# Tuning a minibinder against EutM

The target was the ethanolamine utilization protein EutM from Halanaerobium, and the starting design was a helical minibinder of 65 residues.

Target sequence: MANQSVGLIEVRGLVSAVHVVDAMVKAAGVKHLSTKKDLGGGLVTIVVEGDVGSVKAAVDAGKNSVSGRAEVFCAEIIPRPHPGLTKYLK

Starting binder: QSFKEILKDIVSILKSIEELDPKTVKRLFKKLKKYGNAKRIIALSVLSKELSDKKVNKLLDILDQ

This is the structural model for those sequences.
């Protein structure tokens, strides 16, 4: 977590989320930290960790993996997240 | 109202308050409800960089309740 960036992609449905995870980890040297479901909405957030370049590449690949098939609700990068955020990221 | 505009307003309000209270924090974060968990995490990251350490600790404590 220290000195690492995190990438977030949020999509609807577990099937799309699996495609996103697969694409992200194949595209760059990132670690899959967590998969988080949104209550009541069916939204799934994928969280990965790595150096900033790897996270950028992974987020791009994850977005593209579902392009035209599913809406991407969030695709963002957090450089060096605050330590207090760990419980929301893992 | 875009997420970015709403977040900018929340940052401004929380910076101006001397001590954060649960009612105000929860009311402001309710405005982000429609954007989902990932955007909520982004908002917390931005606030963690804009607010004093004391306020960040209080904010996170309130949201953990």
């Amino acid at each position: 977590m220290a000195n690492q960036s995190v990438g977030l992609i949020e999509v609807r449905g577990l099937v799309s989320a699996v495609h996103v995870v697969d694409a992200m980890v194949k595209a760059a040297g990132v670690k899959h930290l967590s998969t988080k479901k949104d209550l009541g909405g069916g939204l799934v957030t994928i969280v990965v960790e790595g150096d900033v370049g790897s996270v950028k590449a992974a987020v791009d690949a994850g977005k593209n993996s579902v392009s035209g098939r599913a809406e991407v609700f969030c695709a963002e990068i957090i450089p060096r997240p605050h330590p207090g955020l760990t419980k929301y990221l893992k | 109202q875009s997420f970015k505009e709403i977040l900018k307003d929340i940052v401004s309000i929380l910076k101006s308050i001397e001590e954060l209270d649960p009612k105000t924090v929860k009311r402001l974060f309710k405005k982000l409800k429609k954007y989902g968990n990932a955007k909520r995490i982004i908002a917390l990251s931005v606030l963690s960089k804009e607010l004093s350490d004391k306020k960040v600790n209080k904010l996170l404590d309130i949201l953990d309740q």

The binder's third helix lay across the target's strands, with the backbone of binder Asn37 and Ala38 hydrogen bonding to target Glu10. Binder Ile41, Ile42 and Leu44 covered a greasy patch formed by target Leu8, Ile78, Leu85 and Tyr88, while the fourth helix ran past target His82, Gly84 and Lys87.

All structures and binding effects here were computed, not measured. Each mutant was compared with the parent sequence, meaning the best design up to that point.

## Y35R/L44F

Binder Tyr35 grazed target Glu10, and binder Leu44 sat against target Leu85 and Tyr88. Calculations indicated that Y35R/L44F strongly disfavored complex formation. No reliable pose emerged, so the parent stayed. Phenylalanine may have crowded the target helix, though the arginine could also have been responsible.

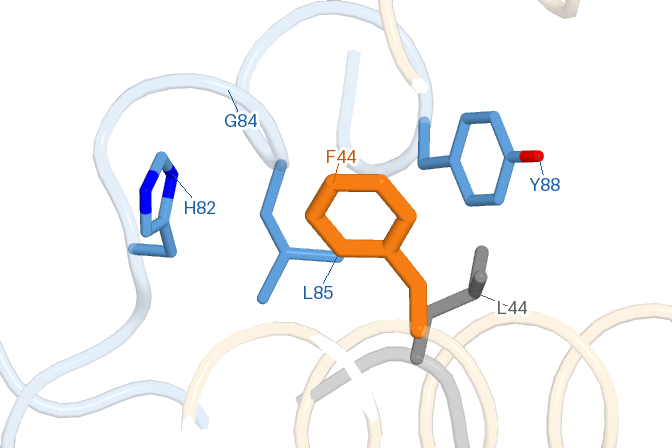
L44F near target Leu85 and Tyr88, with the old side chain gray, the new one orange and target residues blue. Here and below, any dashes link polar atoms that lie close in one sampled model; the text goes by what most predictions agree on, which may be fewer bonds.

## S12K/L28F/D64A

Binder Ser12 and Leu28 had no lasting target contact, while Asp64 formed a salt bridge with target Lys87 and a hydrogen bond to Tyr88. The substitutions were predicted to leave binding about unchanged, and the parent was kept. Ala64 only brushed Lys87 and the other two stayed clear, suggesting that those polar links contributed little.

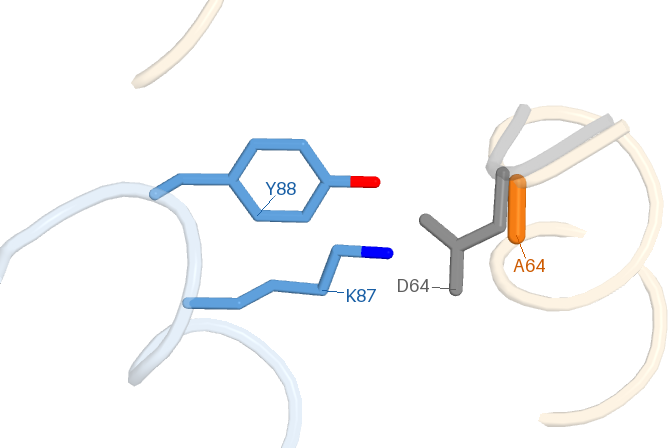
D64A beside target Lys87 and Tyr88.

## N37L/I42M

Binder Asn37 rested on target Asp38, and binder Ile42 on target Leu8, Glu76 and Ile78. This mutant's predicted binding was judged better, and it became the parent sequence.

Leu37 kept the backbone bond to target Glu10 and leaned on target Lys36, whose long hydrocarbon stem can suit a leucine. Met42 retained target Glu76 and Ile78. Binder Ala38 also reached target Thr45, and binder Ile41 reached target Leu89, so the helix probably seated more snugly.

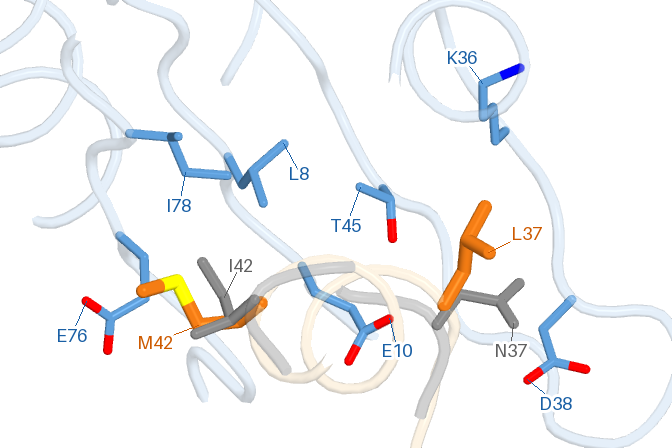
N37L/I42M among target Glu10, Lys36, Asp38, Glu76 and Ile78.

## K39F/I41R/S45H

Binder Lys39 touched target Cys74 and bonded to the backbone of Phe73. Binder Ile41 met target Leu8, Tyr88 and Leu89, and binder Ser45 met target Ile78. Introducing K39F/I41R/S45H gave a steep decline in predicted binding, and the mutant was dropped. It had no trustworthy pose; pushing a charge into the hydrophobic patch was one plausible cause.

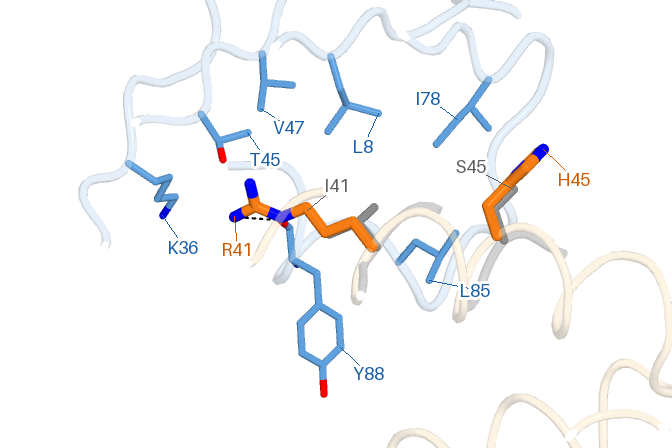
I41R and S45H near target Leu8, Ile78 and Tyr88.

## L37I/A38K/M42F

Binder Leu37 touched target Lys36, and Met42 touched target Glu76 and Ile78. Between them, binder Ala38 nestled among target Leu8, Glu10, Thr45 and Cys74. Here the substitutions sharply lowered predicted binding and were discarded. The binder could not be placed with confidence, perhaps because lysine overfilled the alanine's niche.

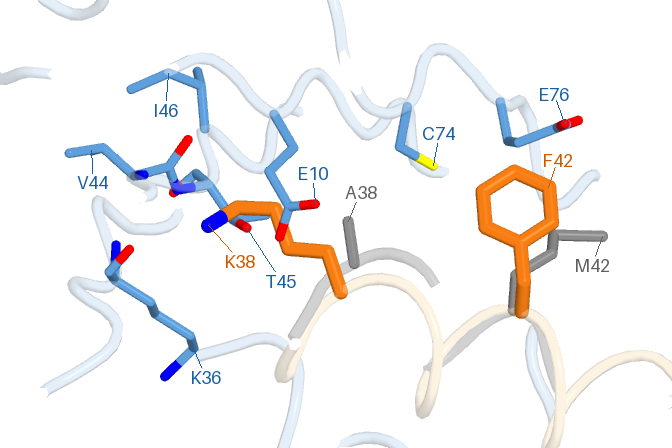
A38K and M42F, laid onto the earlier design's pose, near target Glu10, Thr45, Cys74 and Glu76.

## G36A/S45F/L60I

Binder Gly36 skimmed target Glu10, Asp38 and Leu43, while binder Ser45 and Leu60 lay on target Ile78 and Gly84, respectively. Calculations showed the trio heavily disfavoring the complex, so the parent stood. Without a dependable pose, the cause was uncertain: the loop may have needed glycine's flexibility, or position 45 may have lacked room for a ring.

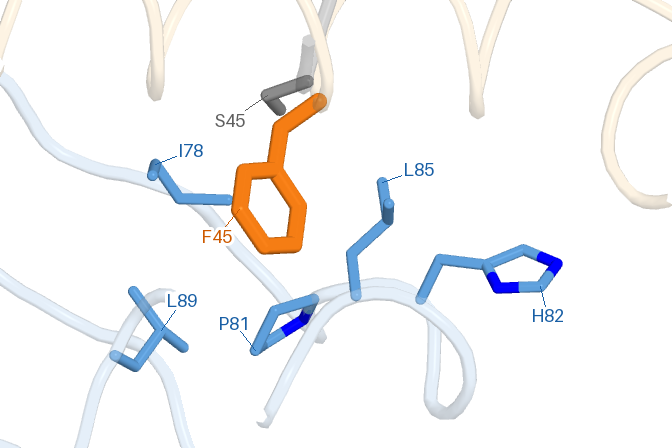
S45F near target Ile78, His82 and Leu85.

## A38R/L44F

Binder Ala38 sat in its niche by target Glu10, and Leu44 against target Leu85 and Tyr88. The pair was predicted to make a much poorer binder and was rejected. No convincing complex formed. Arginine might seem a natural partner for Glu10, but it was probably too large here, although L44F confounded that reading.

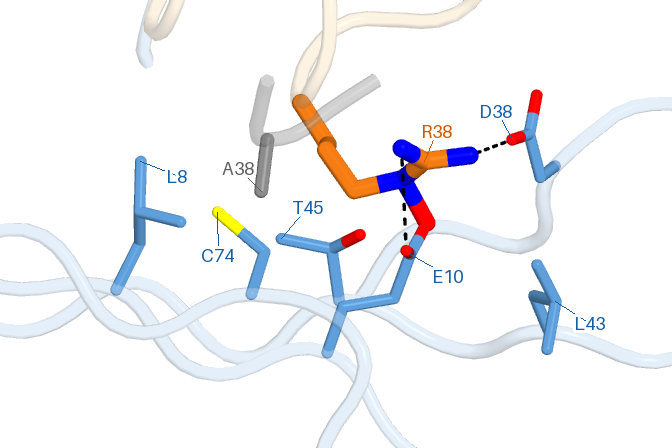
A38R among target Leu8, Glu10, Thr45 and Cys74.

## A38G/R40E/S45E

Besides binder Ala38 in its niche, this changed Arg40, which grazed target Asp38, and Ser45, which touched target Ile78. Predicted binding was judged far worse, and the parent remained.

Binder Gly38 kept the backbone bond to target Glu10 but lost all the alanine's packing, and binder Lys39 slipped off target Cys74. Glu40 made no lasting contact, while Glu45 stayed on Ile78 and bonded to the backbone of target His82. An emptied niche and added negative charge near an acidic surface could both have hurt.

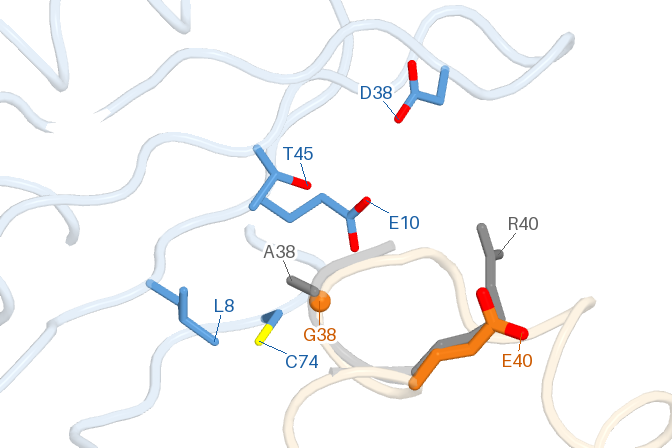
A38G and R40E near target Leu8, Glu10, Asp38, Thr45 and Cys74.

## A38E/L63F

Binder Ala38 lay against target Glu10, and Leu63 only just reached target Tyr88. With A38E/L63F came a large drop in expected binding, so neither was kept. There was no credible pose to inspect, but a glutamate wedged beside Glu10 would likely suffer both crowding and repulsion.

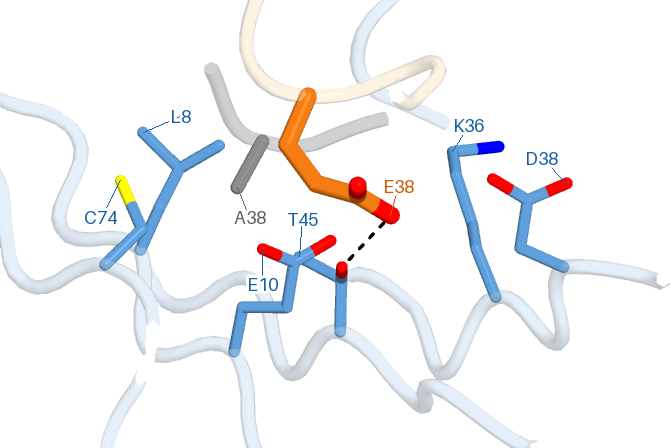
A38E beside target Leu8, Glu10, Thr45 and Cys74.

## K39R/D53E/D64E

Binder Lys39 contacted target Phe73 and Cys74, Asp53 had no regular partner, and Asp64 paired with target Lys87. These charge-preserving substitutions raised predicted binding and were carried forward.

Arg39 stayed on Cys74 without the bond to Phe73, Glu53 remained free, and Glu64 packed against Lys87 while keeping the salt bridge. Binder Arg40 gained a salt bridge with target Asp38, and binder Met42 reached target Leu8. Several small adjustments may have added up.

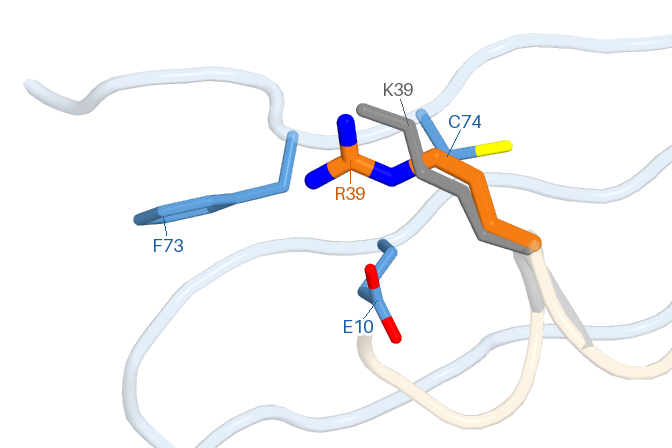
K39R near target Glu10, Phe73 and Cys74.

## V56I/L60Y

Binder Val56 rested on target His82, and Leu60 on target Gly84. Calculations indicated that V56I/L60Y disfavored complex formation, leaving the parent in place. Ile56 still touched His82, and Tyr60 touched both His82 and Gly84. No contact was lost, so the contacts did not explain the decline.

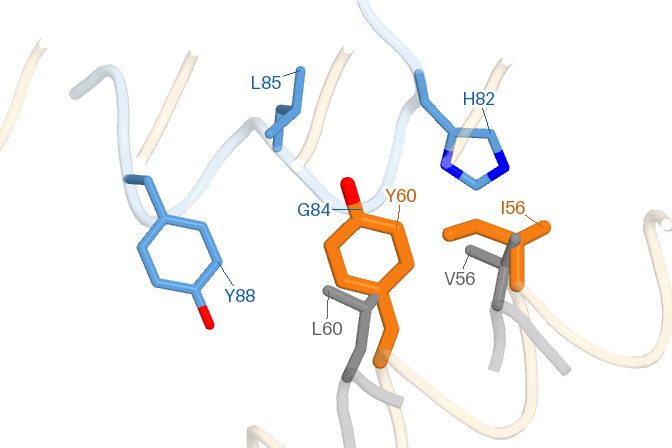
L60Y and V56I near target His82 and Gly84.

## L37Y/R39Y/S48H

Binder Leu37, Arg39 and Ser48 touched target Lys36, Cys74 and His82, respectively. The mutant was predicted to be about as good a binder as the parent, which was retained.

All three contacts survived. Tyr37 added packing and a hydrogen bond to target Tyr88, binder Glu64 also bonded to Tyr88, and His48 bonded to His82. However, binder Arg40 lost its salt bridge, binder Ser45 left target Ile78, and binder Val56 left His82. Gains and losses apparently cancelled.

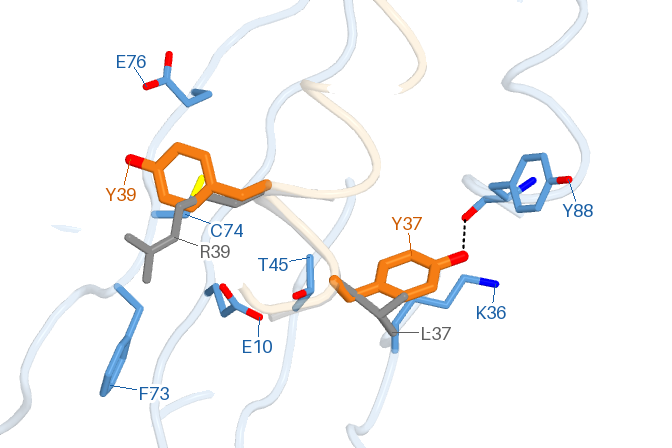
L37Y and R39Y near target Lys36, Cys74 and Tyr88.

## L37Y/A38L/M42K

Binder Leu37 leaned on target Lys36, Ala38 filled its niche, and Met42 covered target Leu8, Glu76 and Ile78. This mutant's computed binding was judged much worse, and it was set aside.

Tyr37 again reached target Tyr88. Leu38 lost target Thr45 and spread toward Ile9, Ala75 and Glu76, while Lys42 gave up Leu8 and Ile78 and formed a salt bridge with Glu76. Since Tyr37 had been tolerated before, the latter two substitutions were the likelier causes.

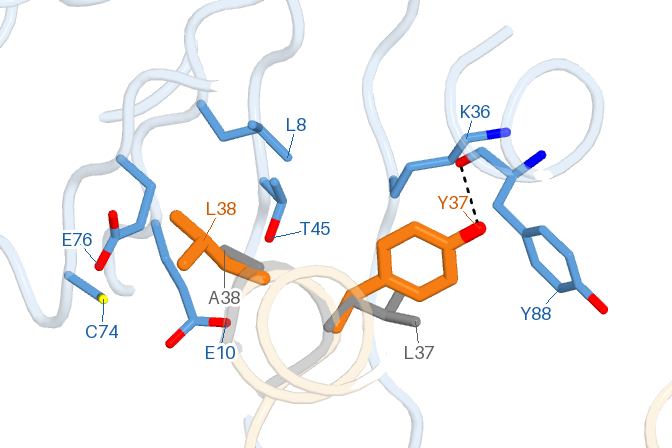
A38L and L37Y near target Glu10, Lys36, Thr45, Glu76 and Tyr88.

## G36Y/R39S/K49Q

Binder Gly36 skimmed target Glu10, Asp38 and Leu43, Arg39 lay on target Cys74, and Lys49 brushed target Ile78 and Pro79. Introducing these substitutions produced a large predicted decline, and the parent stayed.

Tyr36 pressed on the glycine's neighbors, Ser39 hardly reached the target, and Gln49 lost touch. The binder's Arg40 salt bridge and Met42 contact with target Leu8 also vanished, suggesting that bulk in the loop or lost reach at 39 unseated the helix.

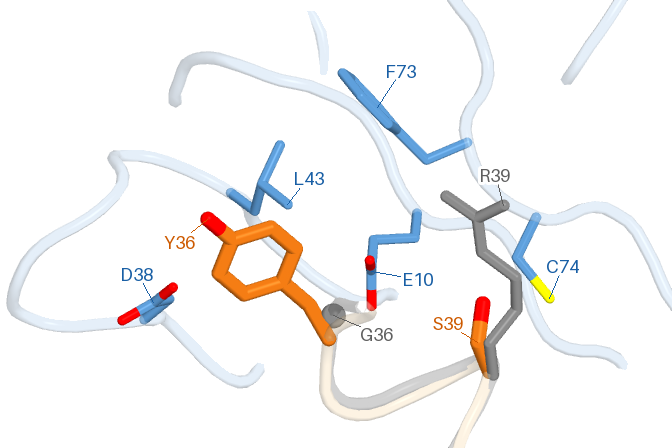
G36Y and R39S near target Glu10, Asp38, Leu43 and Cys74.

## G36V/L37M/A38L

Binder Gly36, Leu37 and Ala38 formed the turn into the third helix, where the backbone bonded to target Glu10. Here the substitutions greatly lowered predicted binding and were abandoned. No reliable pose was found, consistent with too much bulk where the backbone had to approach closely.

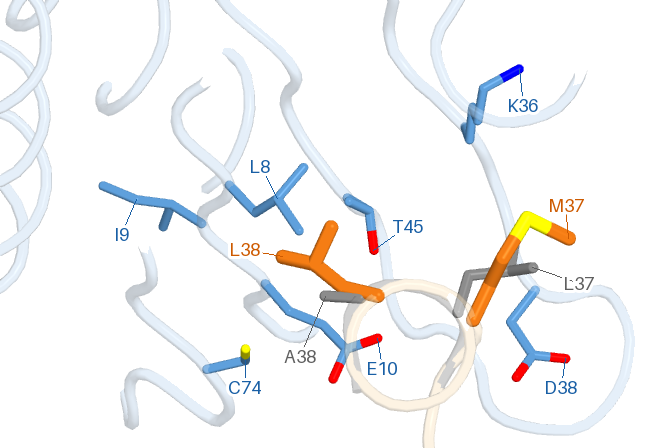
A38L and L37M, laid onto the earlier design's pose, near target Glu10, Lys36 and Thr45.

## M42V/V56F/N57S

Binder Met42 covered target Leu8, Glu76 and Ile78, Val56 touched target His82, and Asn57 had no stable contact. Calculations indicated that the combination favored complex formation, and it became the parent sequence.

Val42 touched only Glu76, Phe56 lay on His82, and Ser57 stayed clear. Binder Arg39 gained a hydrogen bond to the backbone of target Phe73. Aromatic packing on histidine, or closer seating with a smaller residue at 42, may have helped; neither was tested alone.

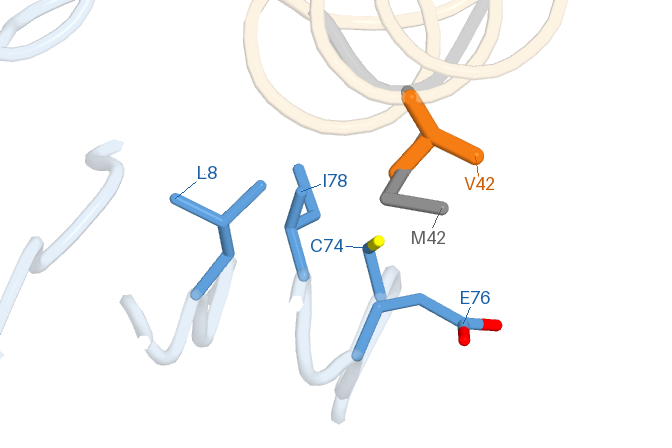
M42V near target Leu8, Glu76 and Ile78.

## A38N/F56R/E64D

Binder Ala38 occupied its niche, Phe56 lay on target His82, and Glu64 paired with target Lys87. The mutant was predicted to be a far poorer binder and was not kept. Its placement was uncertain. Aspartate had been accommodated at 64 earlier, pointing toward a cramped Asn38 or the lost ring at 56.

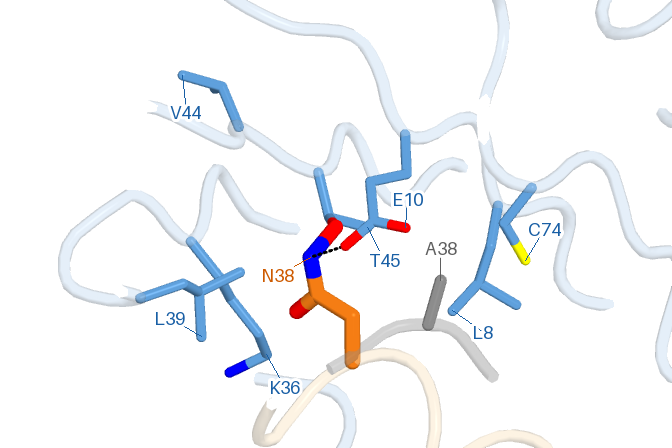
A38N among target Leu8, Glu10, Thr45 and Cys74.

## L7V/L37F/A38F

Binder Leu7 had no persistent target contact, while Leu37 and Ala38 both bonded to target Glu10 through their backbone. Predicted binding was judged worse, so the parent remained.

Val7 stayed clear, and both rings packed widely, Phe37 reaching target Val47, Tyr88 and Leu89, and Phe38 reaching target Ala75 and Glu76. Yet both Glu10 bonds disappeared, binder Arg39 left target Phe73 and Cys74, and binder Ile41 left Tyr88. The rings seemingly pried the helix from its seat.

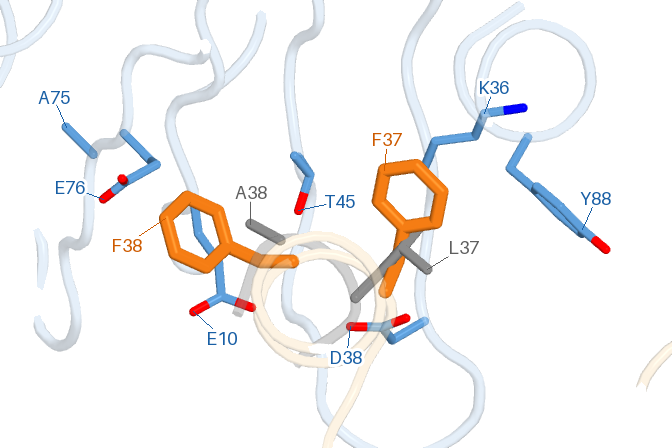
A38F and L37F near target Glu10, Lys36, Glu76 and Tyr88.

## L37I/I41R/E53D

Binder Leu37 touched target Lys36, Ile41 met target Leu8, Tyr88 and Leu89, and Glu53 by now hydrogen bonded to target His82. Introducing L37I/I41R/E53D brought a decline in expected binding, and the parent was kept.

Ile37 added target Asp38, and Arg41 retained the isoleucine's partners while bonding to the backbone of Tyr88. The shorter Asp53 lost His82. That loss, or the cost of burying arginine's charge, may have outweighed the gains.

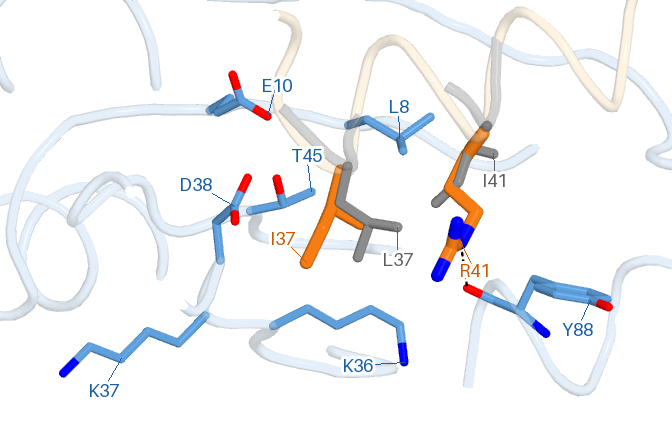
L37I and I41R near target Leu8, Lys36, Asp38 and Tyr88.

## The resulting design

The best design overall carried N37L/K39R/I42V/D53E/V56F/N57S/D64E. It was predicted to bind far better than the starting design, with a confidently modelled interface.

Final binder: QSFKEILKDIVSILKSIEELDPKTVKRLFKKLKKYGLARRIVALSVLSKELSEKKFSKLLDILEQ

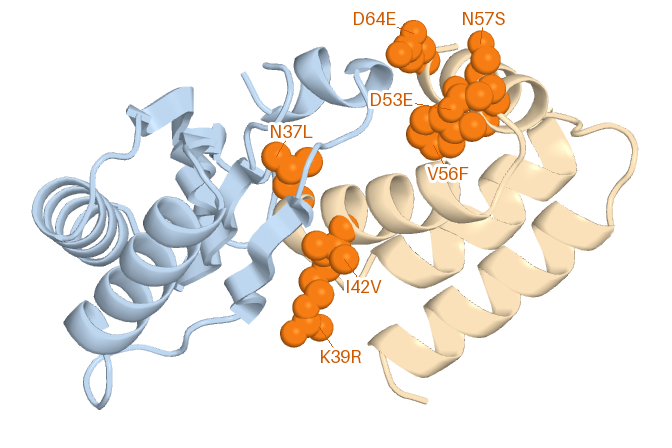
The final complex, with the target pale blue, the binder pale orange and side chains that differ from the start as orange spheres.

## What EutM wants from a binder

The predictions favored a helix whose first turn offered backbone hydrogen bonds to target Glu10, with alanine at binder position 38 fitting among target Leu8, Thr45 and Cys74. Every mutant that replaced this alanine fared worse, as did all that replaced binder Gly36, Ile41, Leu44 or Ser45, though always alongside other substitutions.

The favored core was aliphatic: binder Leu37 on target Lys36, Ile41 and Leu44 against the target helix bearing Tyr88, and valine or methionine at 42. Small Ser45 sat on target Ile78, and Leu60 on target Gly84. Target His82 accepted binder Ser48, Phe56 and Glu53.

Charges were favored at the rim, with binder Arg39 reaching the backbone of target Phe73, Arg40 pairing with target Asp38, and Glu64 with target Lys87, although a salt bridge at 64 appeared dispensable. The predictions argued against bulk at binder positions 36, 38 and 45, against charge at 41 or 42, and against extra contacts gained at the expense of the backbone bonds to Glu10.